Target, the ArnR1-like winged helix-turn-helix domain-containing protein from a Candidatus Woesearchaeota archaeon (possibly a single domain of it): MISDVAYLTRSEKKKQILQILEKPKTPTQISKLLKMHRSSASKILLQMEKKQFVKCLNPDDKMARYYQATEKGLKVLKELEEIEK

Starting nanobody (VHH): QVQLQESGGGLVQPGGSLRLSCAASGSTSSIEYMGWYRQPPGKQREWVATISRLGNAVYADSVKGRFAISRDNAKNTVYLQMNDLKPEDTAVYYCNAMTERSRSWGQGTQVTVSS

Modelled complex:
């Protein structure tokens, strides 16, 4: 989707988060890998979940929430990466 | 629509093992994740494990190292291998399938760990 690709191009952090979520990670793991505040990672994950780019795999767990890129998210990421070549 | 059928529950002594199965039918190509939840007697349902279509698995801390989730894509079935069972694992176990916008649940299978 053109609007979905544009959504990712407006934020390098959203692109980077999606790139590392081919395998599940917690907001804490994401914050360490991308050298960002955990609260910023959590906020971005919630925004991306609303766009269905990522999904929480254990939404009822209170302690360690795992996120992973959806098939939609990975498809849009692949489209963006082809455009940027 | 996705339909889920659990099996493999039963009565087992502490330290024993059980293997739960969950067969999915219907619109199975829309399933992105499958998992297990459990509801202990008199308590709220709690998450146990989730596995992605590609086989990436995550577990609740209380079952890490004792439980293993796996899937057979050809049979549209996920399994929960439960080892070193403890009385606190007693619960109704529910299979869950997650699509882009919805969650489907099975009817549940009883696991009882008692001496």
């Amino acid at each position: 989707m053109i609007s979905d690709v544009a959504y990712l191009t407006r934020s390098e952090k959203k692109k980077q988060i999606l790139q590392i979520l081919e395998k599940p990670k917690t907001p804490t793991q994401i914050s360490k890998l991308l050298k960002m505040h955990r609260s910023s990672a959590s906020k971005i994950l919630l925004q991306m979940e609303k766009k269905q780019f990522v999904k929480c795999l254990n939404p009822d767990d209170k302690m360690a929430r795992y996120y992973q890129a959806t098939e939609k998210g990975l498809k849009v990421l692949k489209e963006l990466e082809e455009i940027e070549k | 629509q996705v339909q889920l059928q659990e099996s493999g529950g039963g009565l087992v002594q502490p330290g024993g093992s059980l293997r739960l199965s969950c067969a999915a039918s219907g619109s199975t190509s829309s399933i992105e994740y499958m998992g297990w939840y459990r509801q202990p007697p008199g308590k709220q349902r709690e998450w146990v494990a989730t596995i992605s279509r590609l086989g990436n698995a995550v577990y609740a801390d209380s079952v890490k190292g004792r439980f293993a989730i796996s899937r057979d894509n050809a049979k549209n079935t996920v399994y929960l291998q439960m080892n070193d069972l403890k009385p606190e694992d007693t619960a109704v176990y529910y299979c869950n399938a997650m699509t882009e916008r919805s969650r489907s649940w099975g009817q549940g299978t009883q696991v009882t760990v008692s001496s």

Numbering is sequential along each chain, and residues belong to the binder unless marked as the target's. All structures and changes in binding are computed predictions, not measurements.

The target site spans strand residues K55, C56, Q68 and A69, helix residue E71, and loops that include E22 to P24, Q52, L57 to D61, Y66 and T70. Initially, Y33, T50, V58 and M98 surround target L57, while R53 and R103 form salt bridges with target E71 and D60, respectively. Each variant is compared with the parent sequence, the best design up to that point.

## Variant 1

Y33E with S52P greatly reduces predicted binding. In the parent sequence, Y33 in CDR1 lies against target K55 and L57, and S52 in CDR2 only grazes target Q68. The variant has no reliable pose. Glutamate removes an aromatic surface and proline constrains the backbone, so either could be responsible.

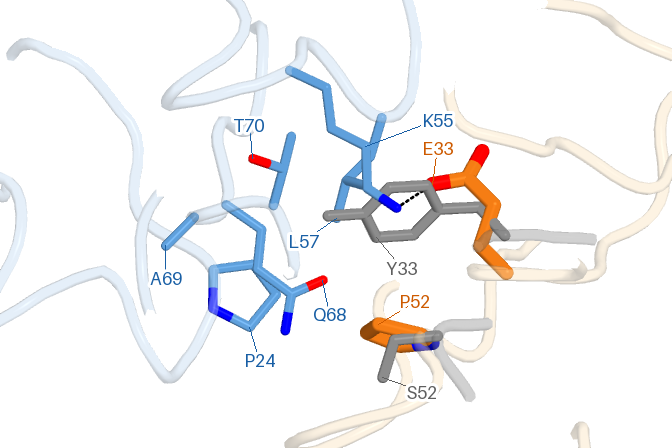
Y33E and S52P near target K55, L57 and Q68, with old side chains gray, new ones orange and target residues blue. Dashes in these pictures mark polar contacts in a single prediction; only those that persist from model to model count as bonds in the text.

## Variant 2

With S52N and T99M, predicted affinity falls. T99 in CDR3 originally hydrogen-bonds to target K55 through its backbone, which methionine could in principle also do. The variant cannot be placed confidently, and the old contacts do not explain the loss.

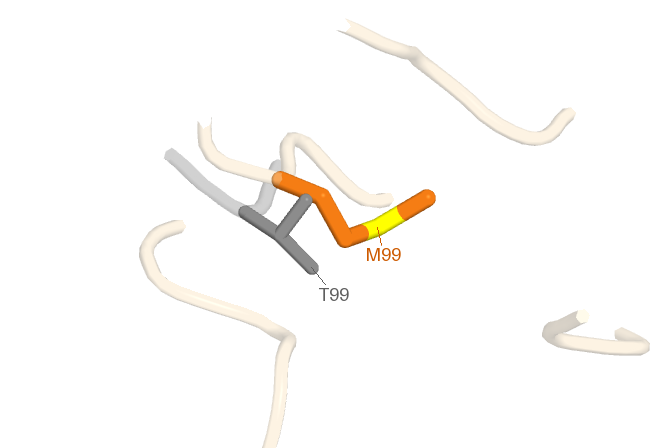
T99M, with no target residue close enough to be drawn.

## Variant 3

R103Q weakens predicted binding. It removes the positive charge that pairs this CDR3 position with target D60, and no dependable pose remains. As the only substitution, it suggests that the salt bridge helps anchor the binder.

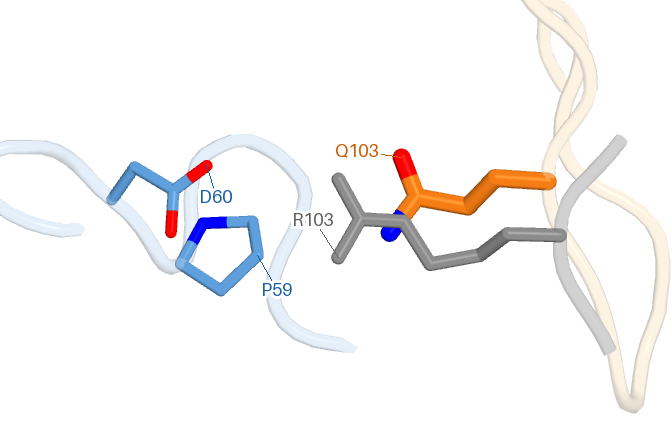
R103Q beside target P59 and D60.

## Variant 4

Predicted binding is reduced by V58S with R103S. In CDR2, V58 packs against target P24, L57 and Y66, whereas S58 hydrogen-bonds to target Q68. S103 touches target P59 and trades the salt bridge with target D60 for a hydrogen bond.

The pose shifts, pairing binder E32 with target K55 and binder D61 with target K23, while Y33, Y37 and W47 each lose some original packing. The new polar contacts apparently fail to compensate.

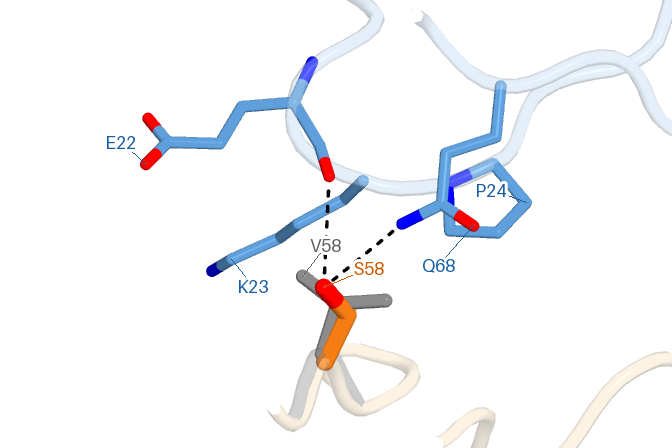
V58S near target P24 and Q68, with the old binder laid onto the new pose.

## Variant 5

V58Y makes predicted binding much weaker and leaves the pose unresolved. Valine fits among the nonpolar surfaces of target P24, L57 and Y66, a space that is probably too small for a tyrosine ring.

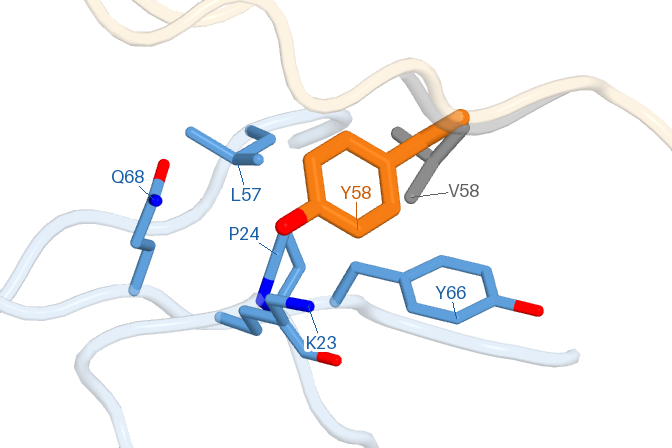
V58Y near target P24, L57 and Y66, with the variant laid onto the earlier pose.

## Variant 6

R53K with R101T leaves predicted binding essentially unchanged. In CDR2, the salt bridge from R53 to target E71 gives way to a glancing lysine contact, while position 101 in CDR3 has no consistent target contact before or after. This bridge appears dispensable, at least with a positive charge retained. The parent sequence is kept.

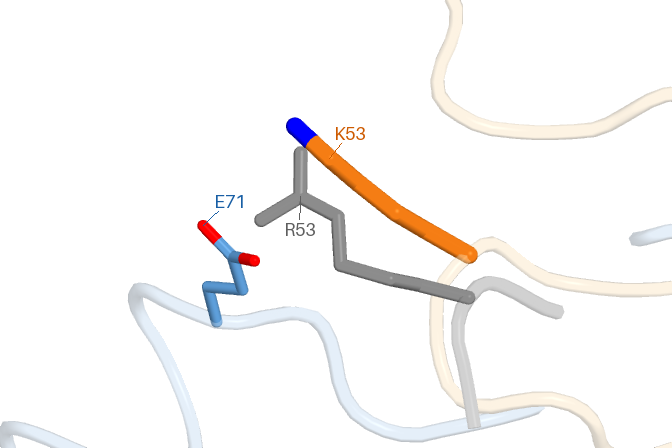
R53K beside target E71.

## Variant 7

Predicted affinity falls sharply with V58I and R103H. Isoleucine adds bulk where valine meets target P24, L57 and Y66, and histidine, short and mostly neutral, is a poor replacement for arginine opposite target D60. No reliable pose emerges, and the two effects cannot be separated.

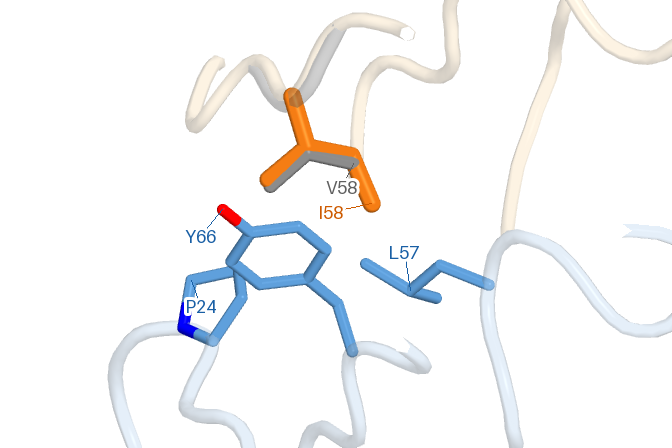
V58I near target P24, L57 and Y66, with the variant laid onto the earlier pose.

## Variant 8

E32N with T50Y strongly reduces predicted binding. E32 in CDR1 only brushes target K55, but T50 in CDR2 packs against target L57 and hydrogen-bonds to its backbone. Tyrosine may crowd that close approach, although the variant yields no trustworthy pose to confirm this.

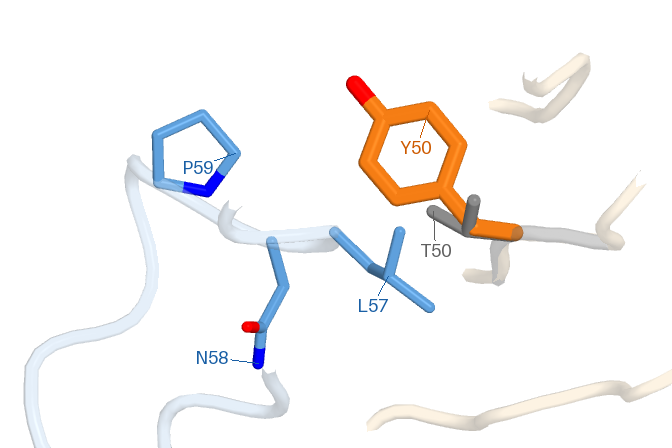
T50Y near target L57, N58 and P59, with the variant laid onto the earlier pose.

## Variant 9

For T99R with R101D, predicted binding is weaker. T99 holds target K55 through its backbone, and R101 has no lasting contact. Arginine at 99 might repel that lysine, or the rearranged charges might disturb CDR3, but the pose is too uncertain to tell.

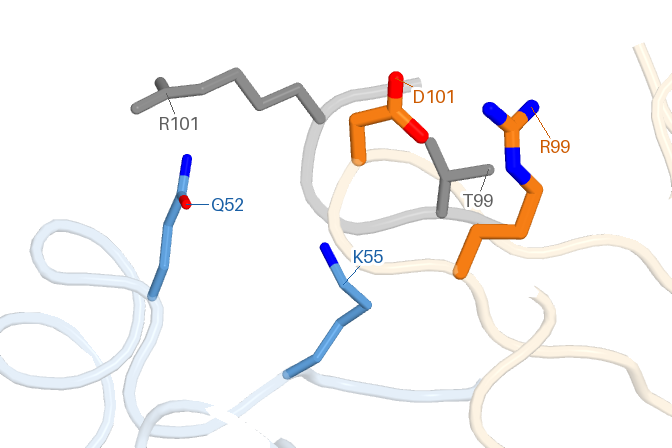
T99R and R101D near target Q52 and K55.

## Variant 10

N56D improves predicted binding. Like asparagine, aspartate at this CDR2 position rests on target P24 and hydrogen-bonds to target Q68, but it also forms a salt bridge with target K23. Adding a complementary charge with almost no change in shape probably explains the gain.

Elsewhere, Y33 gains a hydrogen bond to the backbone of target C56, and S52 engages target L57 and Q68. M98 leaves target L57, and T99 and E100 lose their backbone bonds to target K55. This variant becomes the parent sequence.

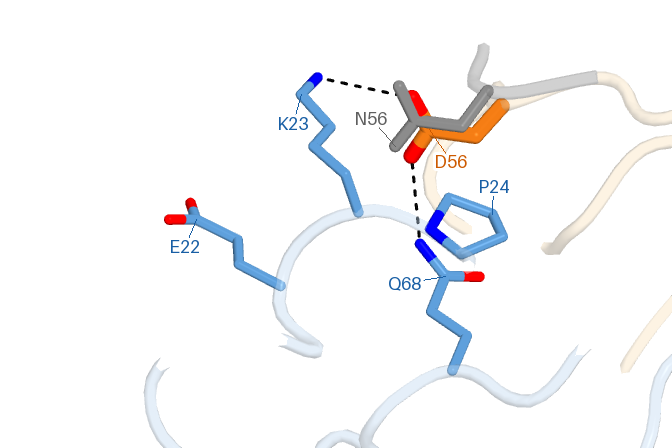
N56D among target K23, P24 and Q68.

## Variant 11

Y33K with D56L makes predicted affinity fall steeply, with no reliable pose. Leucine can neither pair with target K23 nor hydrogen-bond through its side chain to target Q68. Lysine replaces the ring lying on target K55, C56 and L57 and brings like charges together. Both substitutions plausibly contribute.

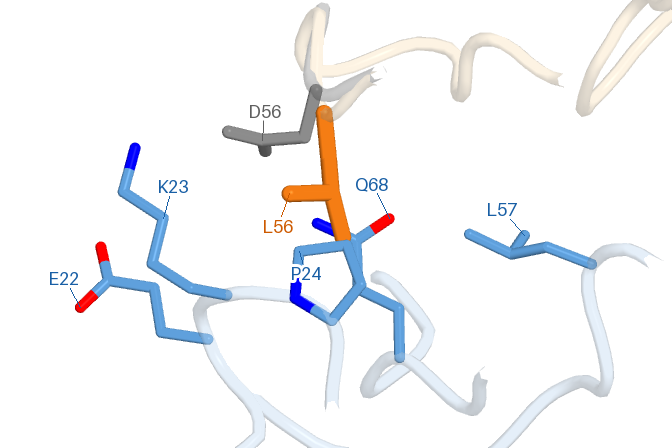
D56L near target K23, P24 and Q68, with the variant laid onto the earlier pose.

## Variant 12

Predicted binding is far weaker with S52N and V58L. In the parent sequence, S52 touches target L57 and hydrogen-bonds to target Q68, next to the patch occupied by V58. The new pose is uncertain. Leucine may fit poorly, as the other larger residues at 58 seem to, but its effect is not isolated.

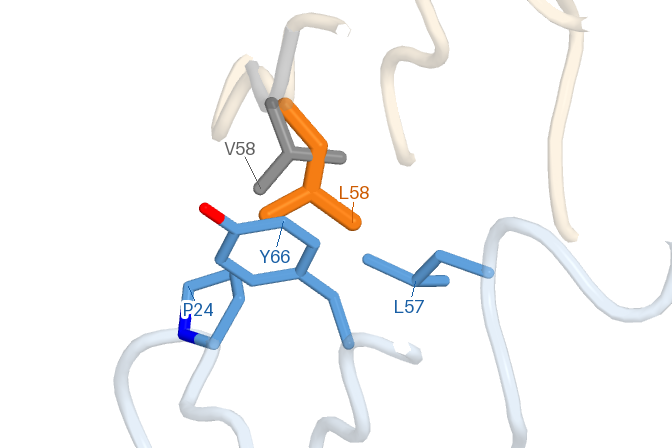
V58L near target P24, L57 and Y66, with the variant laid onto the earlier pose.

## Variant 13

S52E with L54I greatly reduces predicted binding, and the binder cannot be positioned with confidence. L54 in CDR2 only skims target E22, Q68, A69 and L74. Glutamate at 52 may be unfavorable because it introduces a charge near target L57 and E22, although isoleucine could also alter the loop.

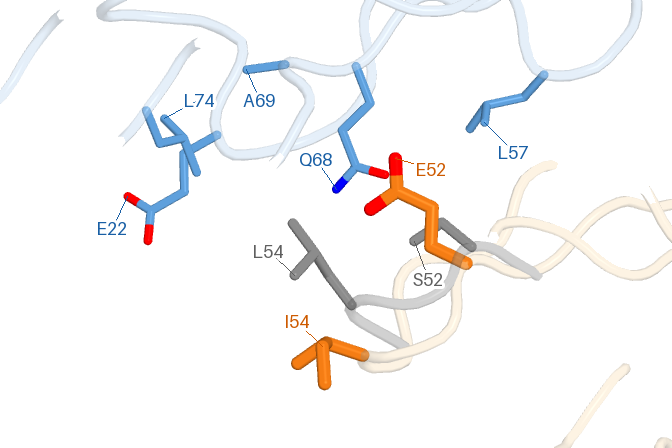
S52E and L54I near target E22, L57 and Q68, with the variant laid onto the earlier pose.

## Variant 14

With D56S, predicted affinity falls. Serine preserves the packing on target P24 and the hydrogen bond to target Q68 but loses the salt bridge to target K23. Together with N56D, this points to negative charge as the useful feature at position 56.

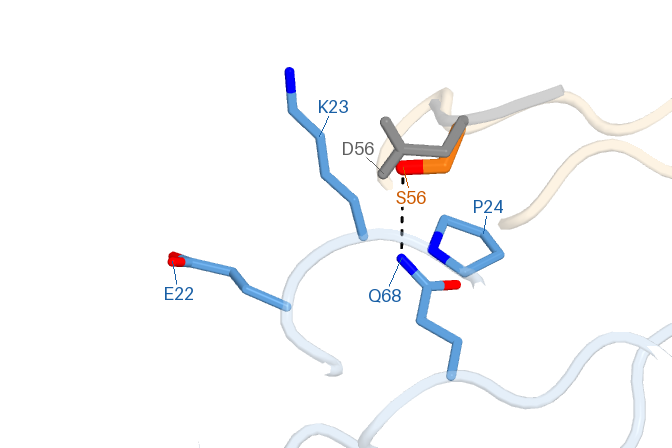
D56S among target K23, P24 and Q68.

## Variant 15

Y33W with E100L gives stronger predicted binding. Tryptophan keeps the packing on target K55 and L57 and hydrogen-bonds to target Q68 instead of the target C56 backbone. In CDR3, L100 gives up glutamate's hydrogen bond to target Q52, packs against target T70 and restores the backbone bond to target K55.

M98 returns to target L57 and R103 reaches target P59, while S52 loses its hold on target L57 and Q68, and V58 leaves target L57. Broader nonpolar coverage may account for the gain, though neither substitution can be credited alone. Both enter the parent sequence.

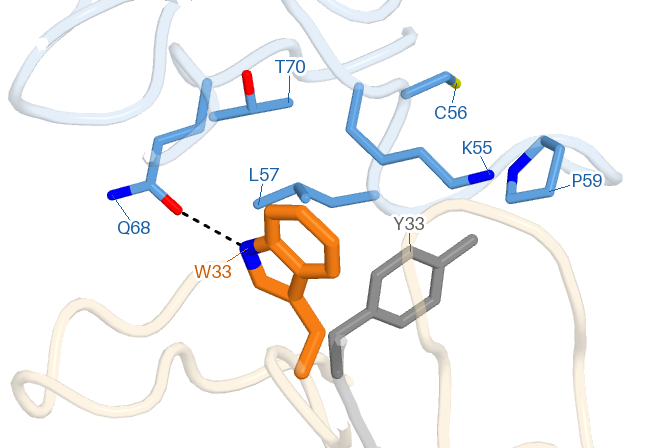
Y33W near target K55, L57 and Q68.

## Variant 16

Predicted binding is much reduced by E32D with T50Y. Position 32 has no stable contact in either form. Y50 still packs against target L57 but lacks threonine's hydrogen bond to its backbone, and D56 loses packing against target K23. As in variant 8, tyrosine may be too bulky here, though again position 32 changes with it.

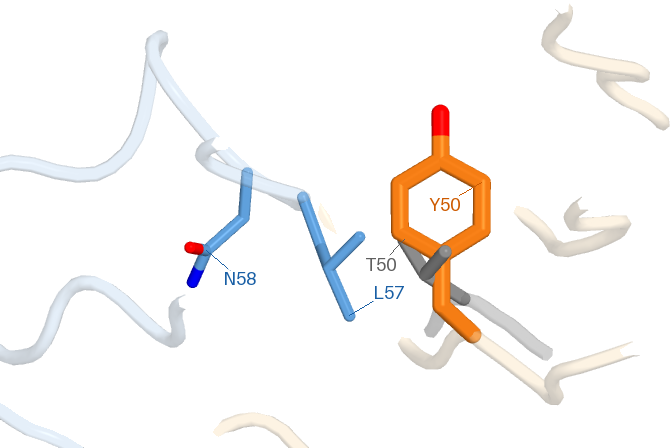
T50Y beside target L57 and N58.

## Variant 17

With T28V and S52N, predicted affinity rises. Position 28 in CDR1 has no persistent target contact either way, while N52 packs against target Q68, which serine now only grazes. E32 gains packing and a backbone hydrogen bond at target E71, despite their like charges, and W33 reaches target T70. T50 loses its bond to the target L57 backbone, and framework Y37 and W47 lose contact with target D60 and D61, respectively.

Both substitutions are kept. S52N also appears in variants 2 and 12, so its value may depend on the accompanying residues, and it is never tested alone.

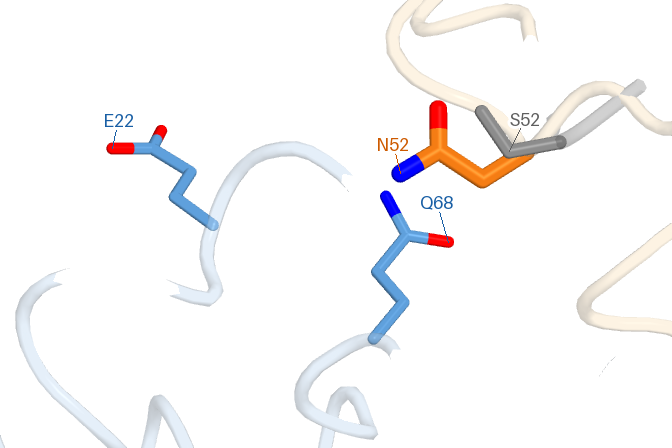
S52N near target E22 and Q68.

## Overall design

The best design carries T28V, Y33W, S52N, N56D and E100L. Its predicted binding is far stronger than that of the starting nanobody, and its interface is modelled with confidence.

Final sequence: QVQLQESGGGLVQPGGSLRLSCAASGSVSSIEWMGWYRQPPGKQREWVATINRLGDAVYADSVKGRFAISRDNAKNTVYLQMNDLKPEDTAVYYCNAMTLRSRSWGQGTQVTVSS

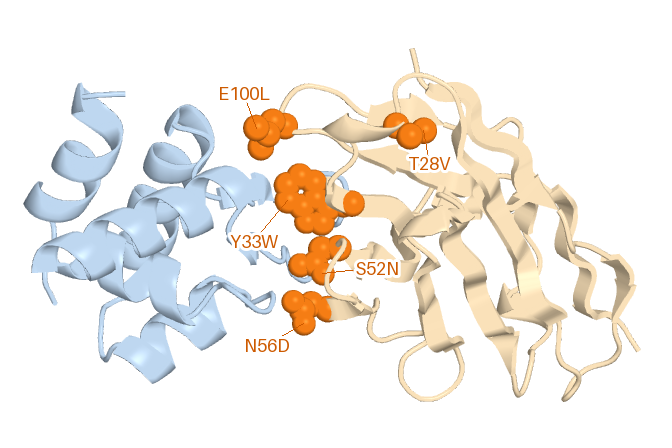
The final complex, with the target pale blue, the binder pale orange and the substituted side chains as orange spheres.

## What the predictions favor

The predictions favor nonpolar coverage of target K55, L57 and T70, shared among an aromatic residue at 33, M98 and L100. They favor compact side chains nearby, with threonine at 50 against target L57 and valine at 58 against target P24 and Y66. Framework W47 adds packing on target N58 and Y66, K64 hydrogen-bonds to target Y66, and N52 and W33 meet target Q68.

Single substitutions support an acidic residue at 56 facing target K23 and arginine at 103 facing target D60. The bridge from R53 to target E71 appears less important.

The changes to avoid are neutralizing 56 or 103 and placing tyrosine at 58. On the less direct evidence of paired substitutions, the predictions also disfavor other replacements of V58, tyrosine at 50, a charged residue at 33, proline or glutamate at 52, and long side chains at 99.